The target is a DUF1439 domain-containing protein from Delftia, possibly a single domain of it, and the binder is a 66-residue minibinder. All structures and binding effects described here are inferred by computation, not observed.

Target sequence: MAQRFPRQFPVAGMLQLKLHSPVLGLLPERNALNAVLQADLSGPVLKQGYGGHLNLDFALRYEPTDRTLRAHQIKVNSLVINDLAPAMSDMLTTYASALAEQALGQLVLYQLQDKELALMDSLNMEPGAITVTPDGLSVALVQKPVAPR

Starting design: MEEKEEYEVQIKPKKGFNPQDLFELEYFARILIAVAKEKGKATKEQKKELKELQKKYDIKLIRRKN

Predicted structure:
């Protein structure tokens, strides 16, 4: 997770939003995770850098076609940049939410290596549904589909 | 065709829950090693890795019926 951050996103072409230092929580009632990330806003039009935080929820999903672990169903709860007027913070939250729905609807968190999956392959199994529980994670392991004929 | 076999891998930290542990890159490797141990196909290196993981986490493999 930490190696997937920091991440940088352009905002309005002249600003850059750097996200890092995630703090994660469990939301089992929604089968989701919560992340609070430190956010740094910078760019050539700014006199200084500004700090803040991004709060978002997401679910975990394994994609068998490319063998990746992904964050999906990403929902931005807030983006707060310290020392900005409240109206500007609201605009950034709306913009980040739109970006998450359009461009970052799924985010690859981890590419599983063939070495890591070789044992599952030898068992004819693959990861299935990932469920968030009050105590952690539960990962279903399912048999791969049997080809007809 | 026989009924599909499904398993559930439960991962629980031994010394108090830290949500950040769930997103370390090695969690999928831990799941794979736990599955390998159940089927008896783990290599010596994978068994050693599983022993290290089990110092921090309770890892359970549960057979599910559908």
């Amino acid at each position: 997770m930490a190696q997937r951050f920091p991440r940088q996103f352009p905002v309005a072409g002249m600003l850059q939003l750097k996200l890092h230092s995630p703090v994660l929580g469990l939301l089992p009632e929604r089968n989701a995770l919560n992340a609070v990330l430190q956010a740094d806003l910078s760019g050539p039009v700014l006199k200084q850098g500004y700090g803040g935080h991004l709060n978002l929820d997401f679910a975990l999903r394994y994609e068998p076609t490319d063998r990746t672990l992904r964050a999906h169903q990403i929902k931005v709860n807030s983006l707060v940049i310290n020392d900005l007027a409240p109206a500007m913070s609201d605009m950034l939250t709306t913009y980040a939410s739109a970006l998450a729905e359009q461009a970052l609807g799924q985010l690859v968190l981890y590419q599983l290596q063939d070495k890591e999956l070789a044992l599952m392959d030898s068992l004819n199994m693959e990861p299935g549904a990932i469920t968030v529980t009050p105590d952690g994670l539960s990962v279903a392991l399912v048999q791969k589909p049997v080809a007809p004929r | 065709m026989e009924e599909k076999e499904e398993y559930e891998v439960q991962i629980k930290p031994k010394k108090g829950f830290n949500p950040q542990d769930l997103f370390e890159l090695e969690y999928f490797a831990r799941i794979l090693i736990a599955v390998a141990k159940e089927k008896g196909k783990a290599t010596k290196e994978q068994k050693k890795e599983l022993k290290e993981l089990q110092k921090k986490y309770d890892i359970k493999l549960i057979r599910r019926k559908n």

The binder's first strand runs alongside a target strand, with backbone hydrogen bonds from binder Tyr7, Val9 and Ile11 to target Leu141, Val139 and Leu137. Its second helix covers a hydrophobic surface, setting Phe28 against target Leu69, Leu112 and Ile130, and Leu32 against target Leu117 and Met120. Its first helix reaches target Leu24. Each step edits the working design, the best so far.

## Step 1: Glu6Ser

Binder Glu6, on the first strand, rests against target Val142. Replacing it with serine is predicted to be neutral, and the edit is set aside. Ser6 only grazes target Met125, Leu141 and Val142, so the glutamate's contact probably contributes little.

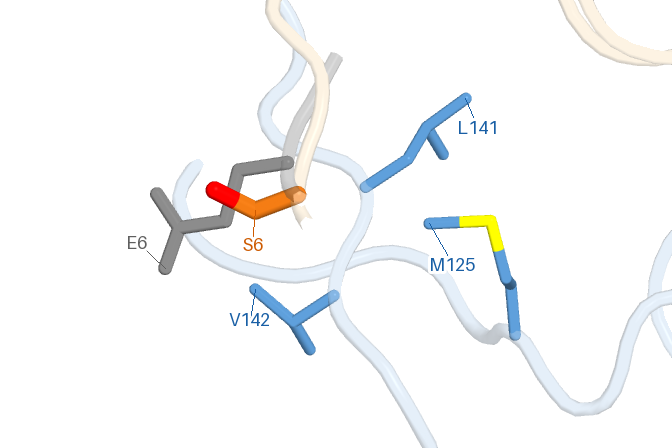
Glu6Ser near target Met125, Leu141 and Val142, with the old side chain gray, the new one orange and target residues blue. Each close-up shows one of several predicted models, with close polar atoms joined by dashes; the text goes by what most predictions agree on, which may be fewer bonds.

## Step 2: Tyr7Arg and Leu22Ala

Binder Tyr7 lies against target Met125 and Leu141, while Leu22, in the first helix, touches target Leu137. The pair comes out behind in the prediction and is dropped. The variant has no reliable placement, so its contacts cannot be read. Both edits give up hydrophobic surface, and either could be responsible.

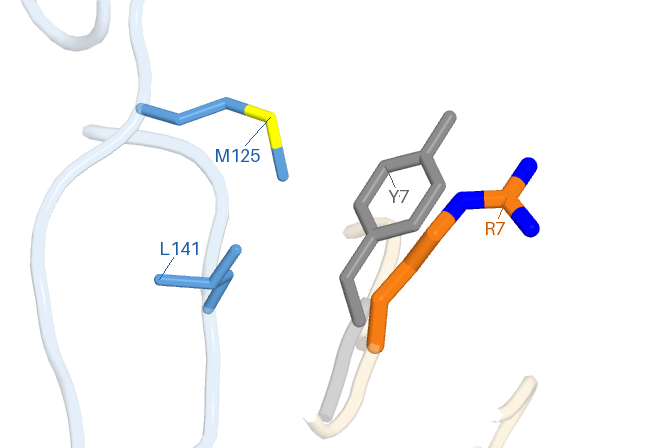
Tyr7Arg with target Met125 and Leu141.

## Step 3: Glu24Asp and Ile33Tyr

Neither binder Glu24, in the first helix, nor Ile33, in the second, holds a steady contact with the target. Together the edits give a large predicted gain, and both enter the working design. Asp24 still has no steady partner, but Tyr33 reaches target Leu119, and binder Glu26 replaces Leu25 against target Tyr110. An aromatic ring covering a leucine is a plausible benefit, though the two edits cannot be credited separately.

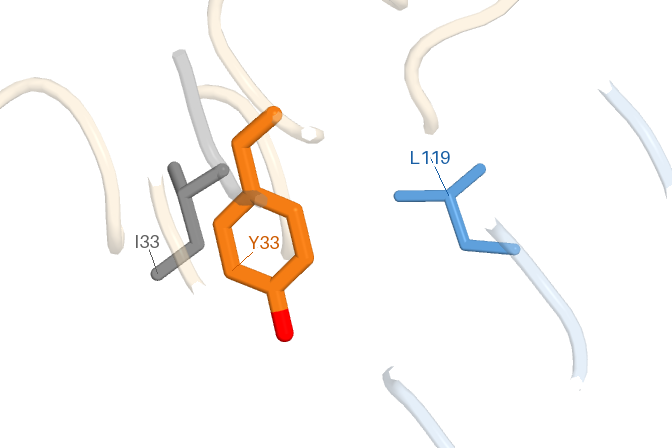
Ile33Tyr with target Leu119.

## Step 4: Glu26Asp

Binder Glu26, in the loop between the first two helices, leans on target Tyr110. Shortening it to aspartate is predicted to be deleterious, so glutamate stays. Asp26 has no steady contact, although binder Leu25 returns to the tyrosine. Since the charge is unchanged, the likely issue is reach: glutamate has an extra methylene to lay against the ring.

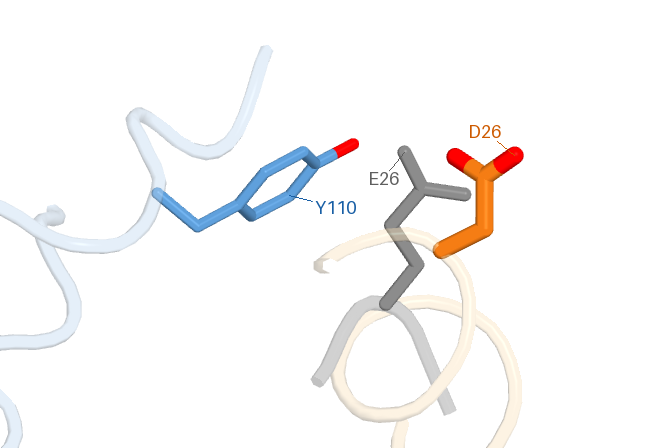
Glu26Asp with target Tyr110.

## Step 5: Val9Leu and Leu32Ile

Binder Val9 pairs through its backbone with target Val139, and Leu32 now contacts target Leu119, Met120 and Leu141. The result is a large predicted loss, and neither edit is kept. Leu9 preserves the backbone bond, but the binder shifts, Ile32 disengages, and Phe28 leaves target Leu69 and Val139. Both edits conserve hydrophobicity, which points to a problem of shape.

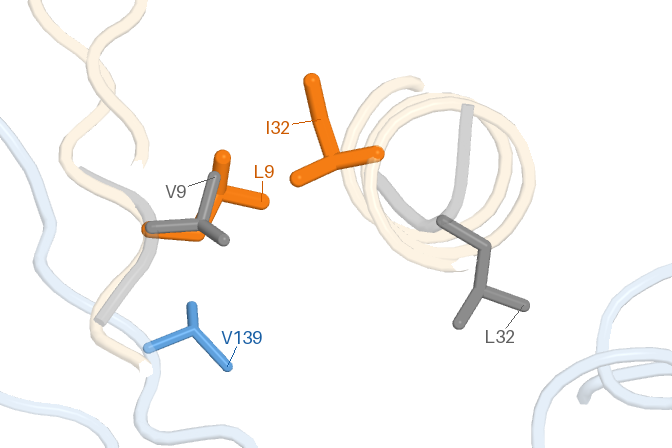
Leu32Ile and Val9Leu with target Val139, the old binder laid onto the new pose.

## Step 6: Phe23Leu and Leu32Lys

Binder Phe23, in the first helix, touches target Pro22, and Leu32 sits among target Leu119, Met120 and Leu141. This variant falls behind in the prediction and is discarded. Leu23 makes no steady contact. Lys32 keeps Met120 and hydrogen-bonds to the backbone of target Glu116, but leaves both leucines. The polar bond may be poor compensation for the nonpolar contacts lost at the two sites.

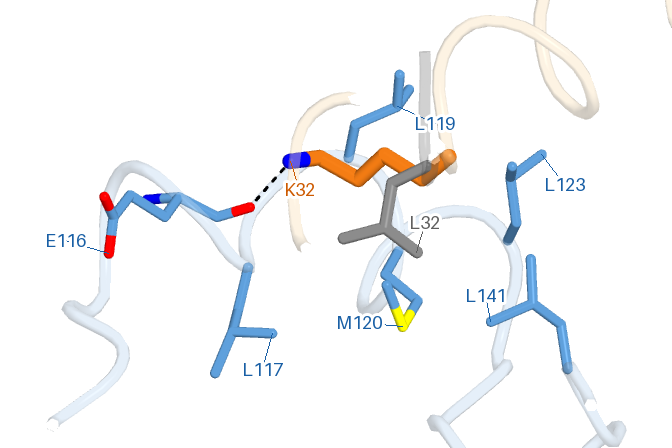
Leu32Lys with target Glu116, Leu119, Met120 and Leu141.

## Step 7: Pro13His and Phe17Leu

Binder Pro13, on the first strand, skims target Asp135 and Gly136, while Phe17, in the following loop, meets target Leu24 and Leu26. The combination is a predicted loss and is not retained. His13 only brushes Asp135, Leu17 detaches, and binder Glu26 leaves target Tyr110. Leucine may lack the ring's reach, though removing the proline could also loosen the backbone.

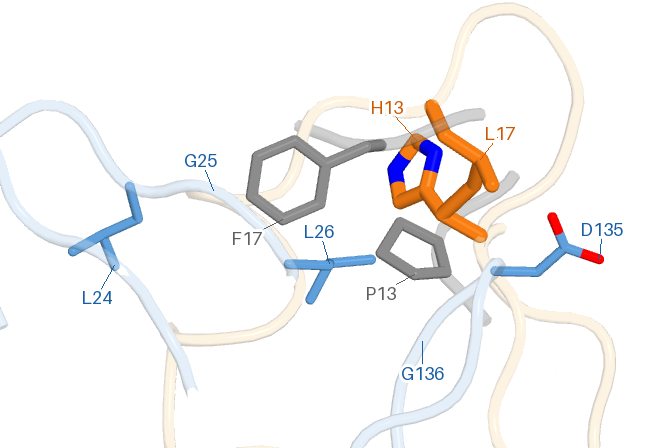
Phe17Leu and Pro13His with target Leu24, Leu26, Asp135 and Gly136.

## Step 8: Leu22Lys and Arg30Phe

Binder Leu22 now rests on target Leu24, and Arg30, in the second helix, is in marginal contact with target Glu116. These edits are predicted to be strongly deleterious and are dropped. No dependable pose emerges to explain why. As in step 2, Leu22 is replaced, hinting that this site prefers a sizeable nonpolar residue, but each time a second edit confounds the result.

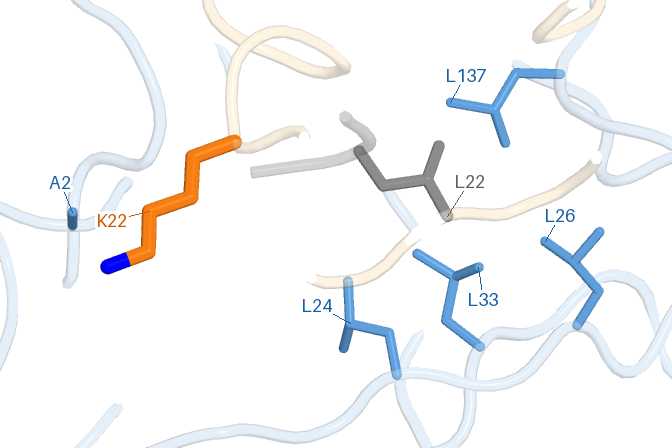
Leu22Lys near target Leu24, Leu26, Leu33 and Leu137, the variant laid onto the earlier design's pose.

## Step 9: Ala29Gly and Leu32Pro

In the binder's second helix, Ala29 touches target Tyr110 and Glu116, and Leu32 touches target Leu119, Met120 and Leu141. The pair comes out ahead in the prediction and joins the working design. Gly29 makes only glancing contacts, while Pro32 keeps the leucine's partners, as isoleucine and lysine did not. Binder Gln20 engages target Val23 and Leu24, and Phe17 lets go. Glycine and proline usually destabilize helices, but here their compactness may let the binder settle differently; neither edit is tested alone.

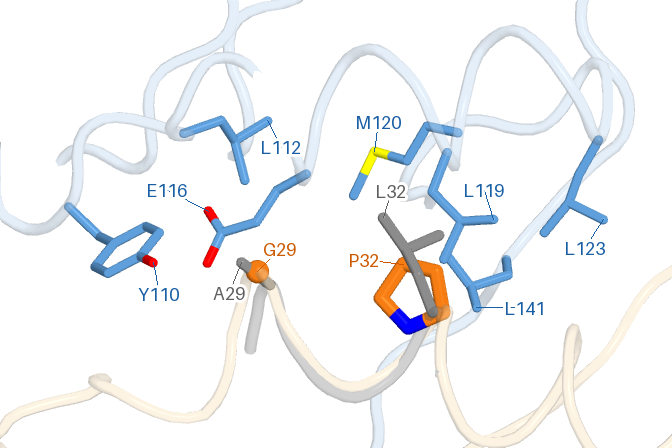
Leu32Pro and Ala29Gly with target Tyr110, Glu116, Leu119, Met120 and Leu141.

## Step 10: Ile11Val

Binder Ile11 pairs through its backbone with target Leu137. With valine the prediction is essentially unchanged, and isoleucine stays. Val11 makes the same hydrogen bond, and as another beta-branched residue it presumably suits the strand equally well.

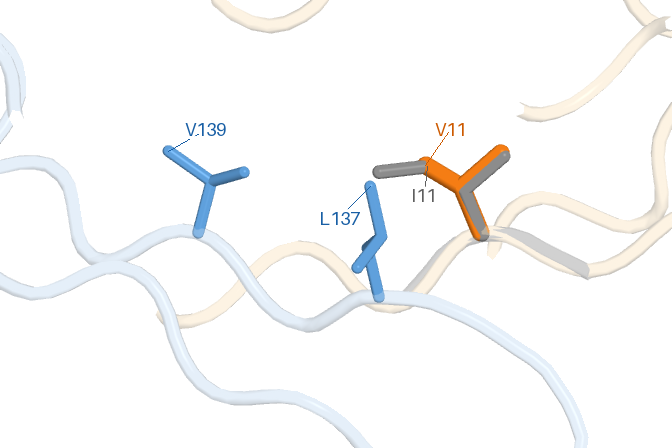
Ile11Val with target Leu137 and Val139.

## Step 11: Glu6Leu and Val9Leu

On the binder's strand, Glu6 touches target Val142 and Val9 bonds to the backbone of target Val139. The variant lands far behind in the prediction and is rejected. Both contacts survive and Leu9 adds target Leu141, yet binder Phe23 loses a backbone bond to target Met1 and its contact with target Gly25. Val9Leu is shared with step 5, so its extra bulk may displace the binder, although it is never isolated.

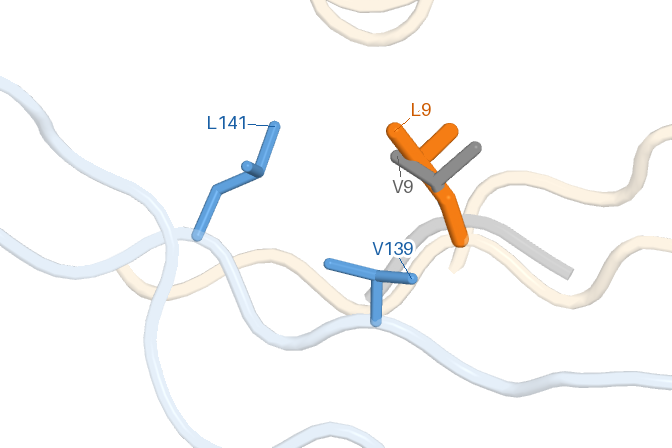
Val9Leu with target Val139 and Leu141.

## Step 12: Phe28Trp

Binder Phe28 is surrounded by target Tyr62, Leu69, Tyr110, Leu112, Pro127, Ile130 and Val139. Tryptophan here brings a large predicted loss, so phenylalanine remains. Trp28 reaches target Leu60 and Leu137 but gives up Tyr62, Leu112 and Pro127, and binder Phe23 slips from target Met1, Gly25 and Leu26. The larger ring apparently cannot fit this pocket without disturbing the rest of the interface.

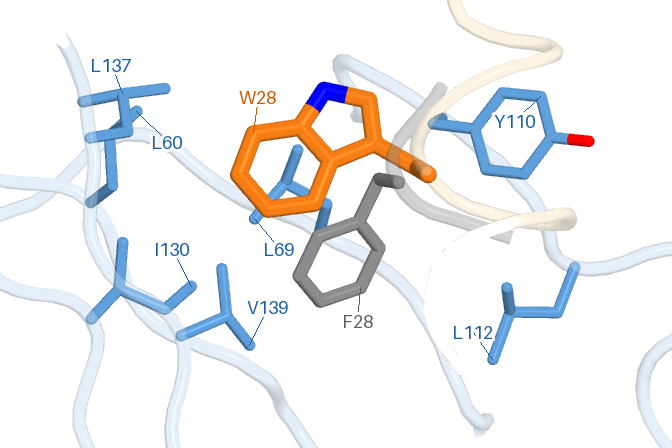
Phe28Trp with target Leu60, Leu69, Tyr110, Leu112, Ile130, Leu137 and Val139.

## Step 13: Gln20Met and Arg30Ala

Binder Gln20 lies against target Val23 and Leu24 and hydrogen-bonds to the latter's backbone. Binder Arg30 now forms a salt bridge with target Glu116, close to the like charge of target Lys115. The edits are predicted to be deleterious and are not adopted. Met20 keeps the nonpolar contacts and adds target Pro22 but loses the hydrogen bond, while Ala30 has no steady partner. Either missing polar interaction could explain the result.

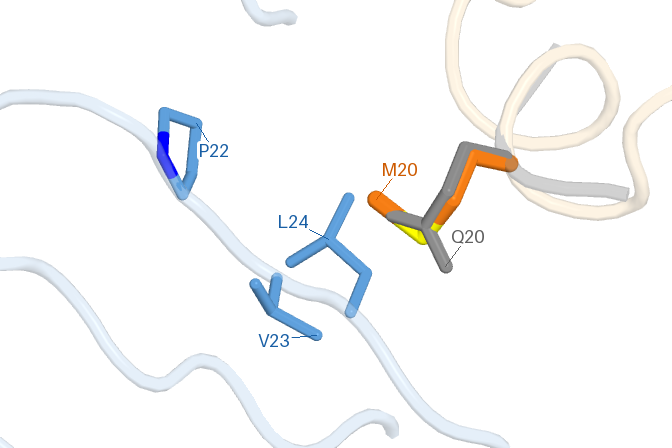
Gln20Met with target Pro22, Val23 and Leu24.

## Step 14: Tyr27Trp

Binder Tyr27, just before the second helix, touches target Leu137. Tryptophan is predicted to be beneficial and is carried forward. Trp27 spans target Leu137 and Val139, and binder Ile11 and Leu22 also close on Leu137. The broader ring probably completes a hydrophobic cluster over the target strand, finding room that its neighbour at position 28 lacks.

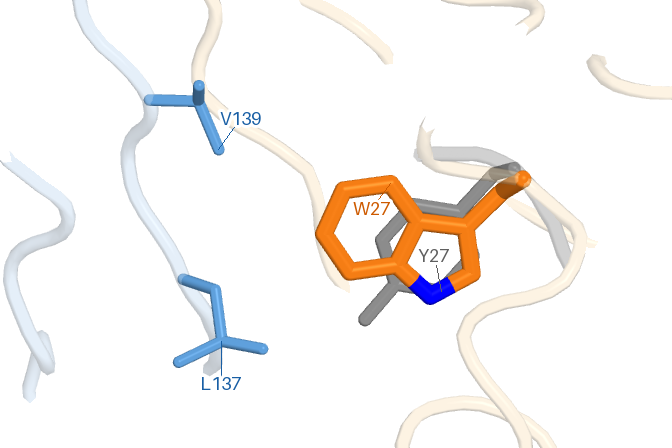
Tyr27Trp with target Leu137 and Val139.

## Step 15: Phe23Ser and Arg30Gly

Binder Phe23 covers target Leu24, Gly25, Leu26 and Leu33 and bonds through its backbone to target Met1. Binder Arg30 interacts with target Gln113 and Glu116. The prediction shows a large loss, and both edits are dropped. Ser23 retains only the backbone bond and Leu24, and Gly30 disengages. Uncovering the hydrophobic patch and removing the salt bridge probably both cost something.

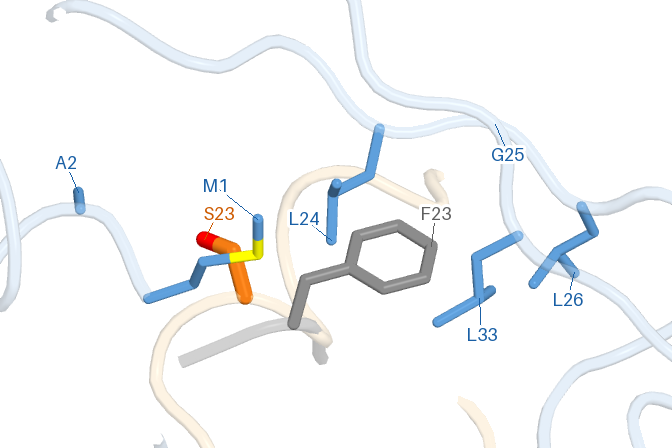
Phe23Ser with target Met1, Leu24, Gly25, Leu26 and Leu33.

## Step 16: Gln46Val

Binder Gln46, in the third helix, rests against target Leu119. Valine comes out level in the prediction and is not taken up. Val46 scarcely reaches the leucine, suggesting that this contact is peripheral.

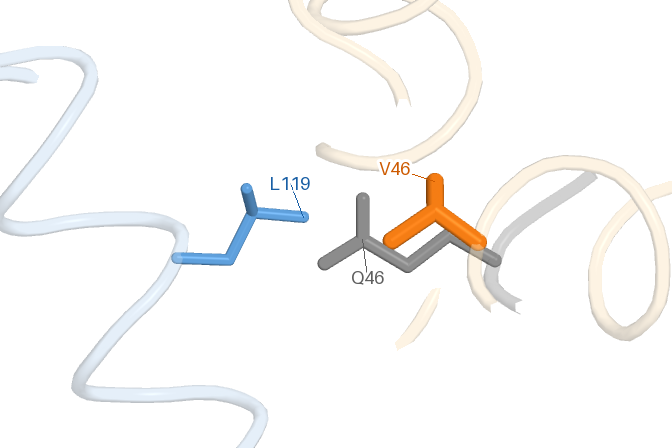
Gln46Val with target Leu119.

## Step 17: Glu3Gln and Lys12Met

Binder Glu3, near the amino terminus, brushes target Gln143, and Lys12, on the strand, forms a salt bridge with target Asp135. The pair is predicted to be neutral, leaving the working design as it is. Gln3 remains marginal, and Met12 touches Asp135 without the charge pairing. That bridge may be worth little, as is common where water competes.

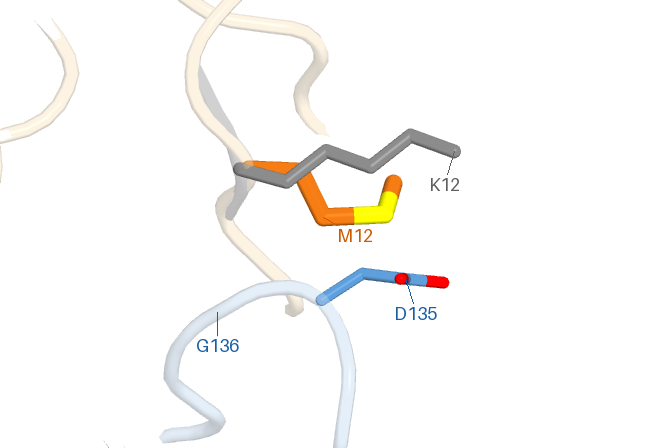
Lys12Met with target Asp135 and Gly136.

## Step 18: Lys4His and Pro19Leu

Binder Lys4, just ahead of the strand, grazes target Gln143, while Pro19, in the first helix, now has no steady partner. There is no appreciable predicted gain or loss, and the edits are set aside. His4 meets target Pro145 and Leu19 meets target Leu26, but binder Phe23 leaves target Gly25. Added contacts at the margins seem to bring little.

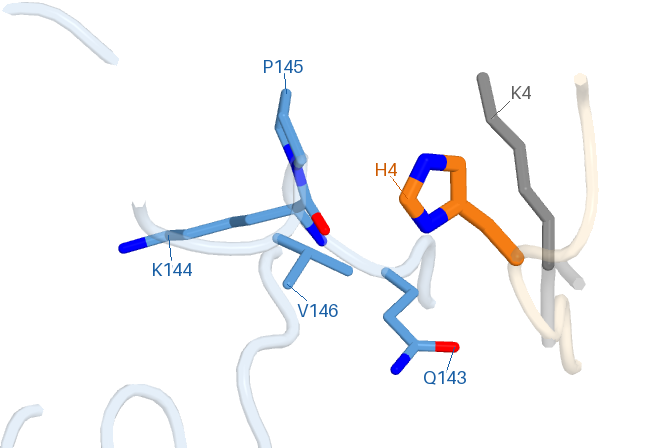
Lys4His with target Gln143, Lys144, Pro145 and Val146.

## Step 19: Ile11Gln and Phe23Val

Binder Ile11 holds target Leu137 through both backbone and side chain, and Phe23 covers target Leu24, Gly25, Leu26 and Leu33. This pair is predicted to be strongly deleterious and is discarded. Gln11 keeps only the backbone bond. Val23 trades its backbone bond to target Met1 for one to target Arg4, and retains only Leu24 of the patch. Both edits thin the hydrophobic contact, the likely cause.

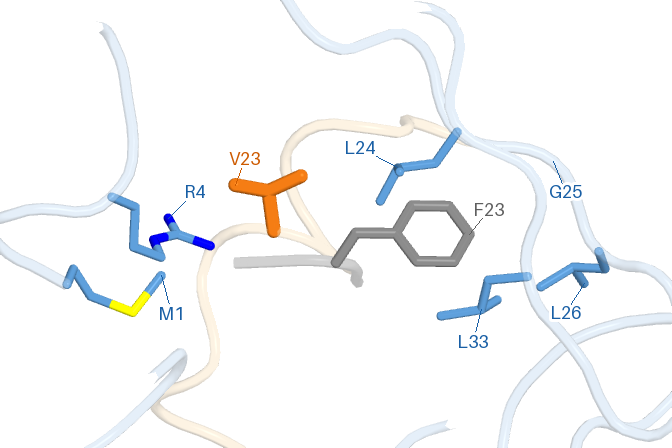
Phe23Val with target Met1, Arg4, Leu24, Gly25, Leu26 and Leu33.

## The resulting design

The best design is the one from step 14, carrying Glu24Asp, Tyr27Trp, Ala29Gly, Leu32Pro and Ile33Tyr. It comes out far ahead of the start in the prediction, with a confidently modelled interface.

Final design: MEEKEEYEVQIKPKKGFNPQDLFDLEWFGRIPYAVAKEKGKATKEQKKELKELQKKYDIKLIRRKN

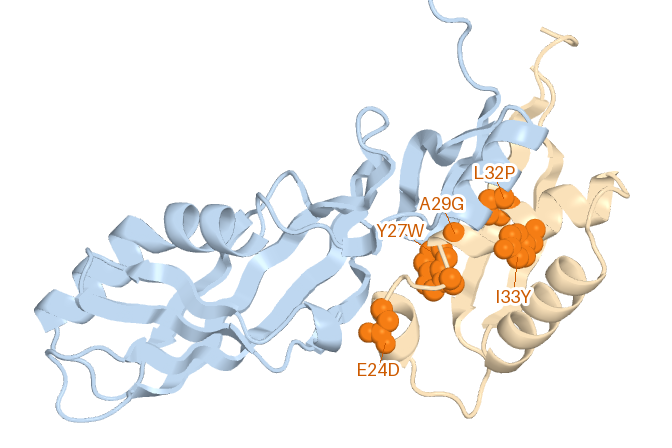
The whole final complex, with the target pale blue, the binder pale orange and the side chains that differ from the start as orange spheres.

## What this target wants

The predictions favor a binder strand paired with the target's Leu137 to Gln143, beside a hydrophobic core. Along that strand, they favor tyrosine at binder position 7, valine at 9, and isoleucine or valine at 11. The best-supported preferences come from single edits: glutamate at 26 to reach target Tyr110, tryptophan at 27 over target Leu137 and Val139, and phenylalanine at 28 in the pocket lined by target Leu69 and Ile130.

Paired edits suggest, less firmly, keeping binder Leu22 and Phe23 for their hydrophobic contacts, Gln20 for the backbone of target Leu24, and Arg30 for target Glu116. They also favor Gly29 together with Pro32, which faces target Met120 and Leu141, and Asp24 together with Tyr33, which covers target Leu119. Binder positions 3, 4, 6, 12, 19 and 46 tolerate at least some change.

The predictions argue against enlarging binder Phe28 or shortening Glu26 and, more tentatively, against leucine at 9, smaller residues at 23, and charged side chains on the hydrophobic sites at 7, 22 and 32.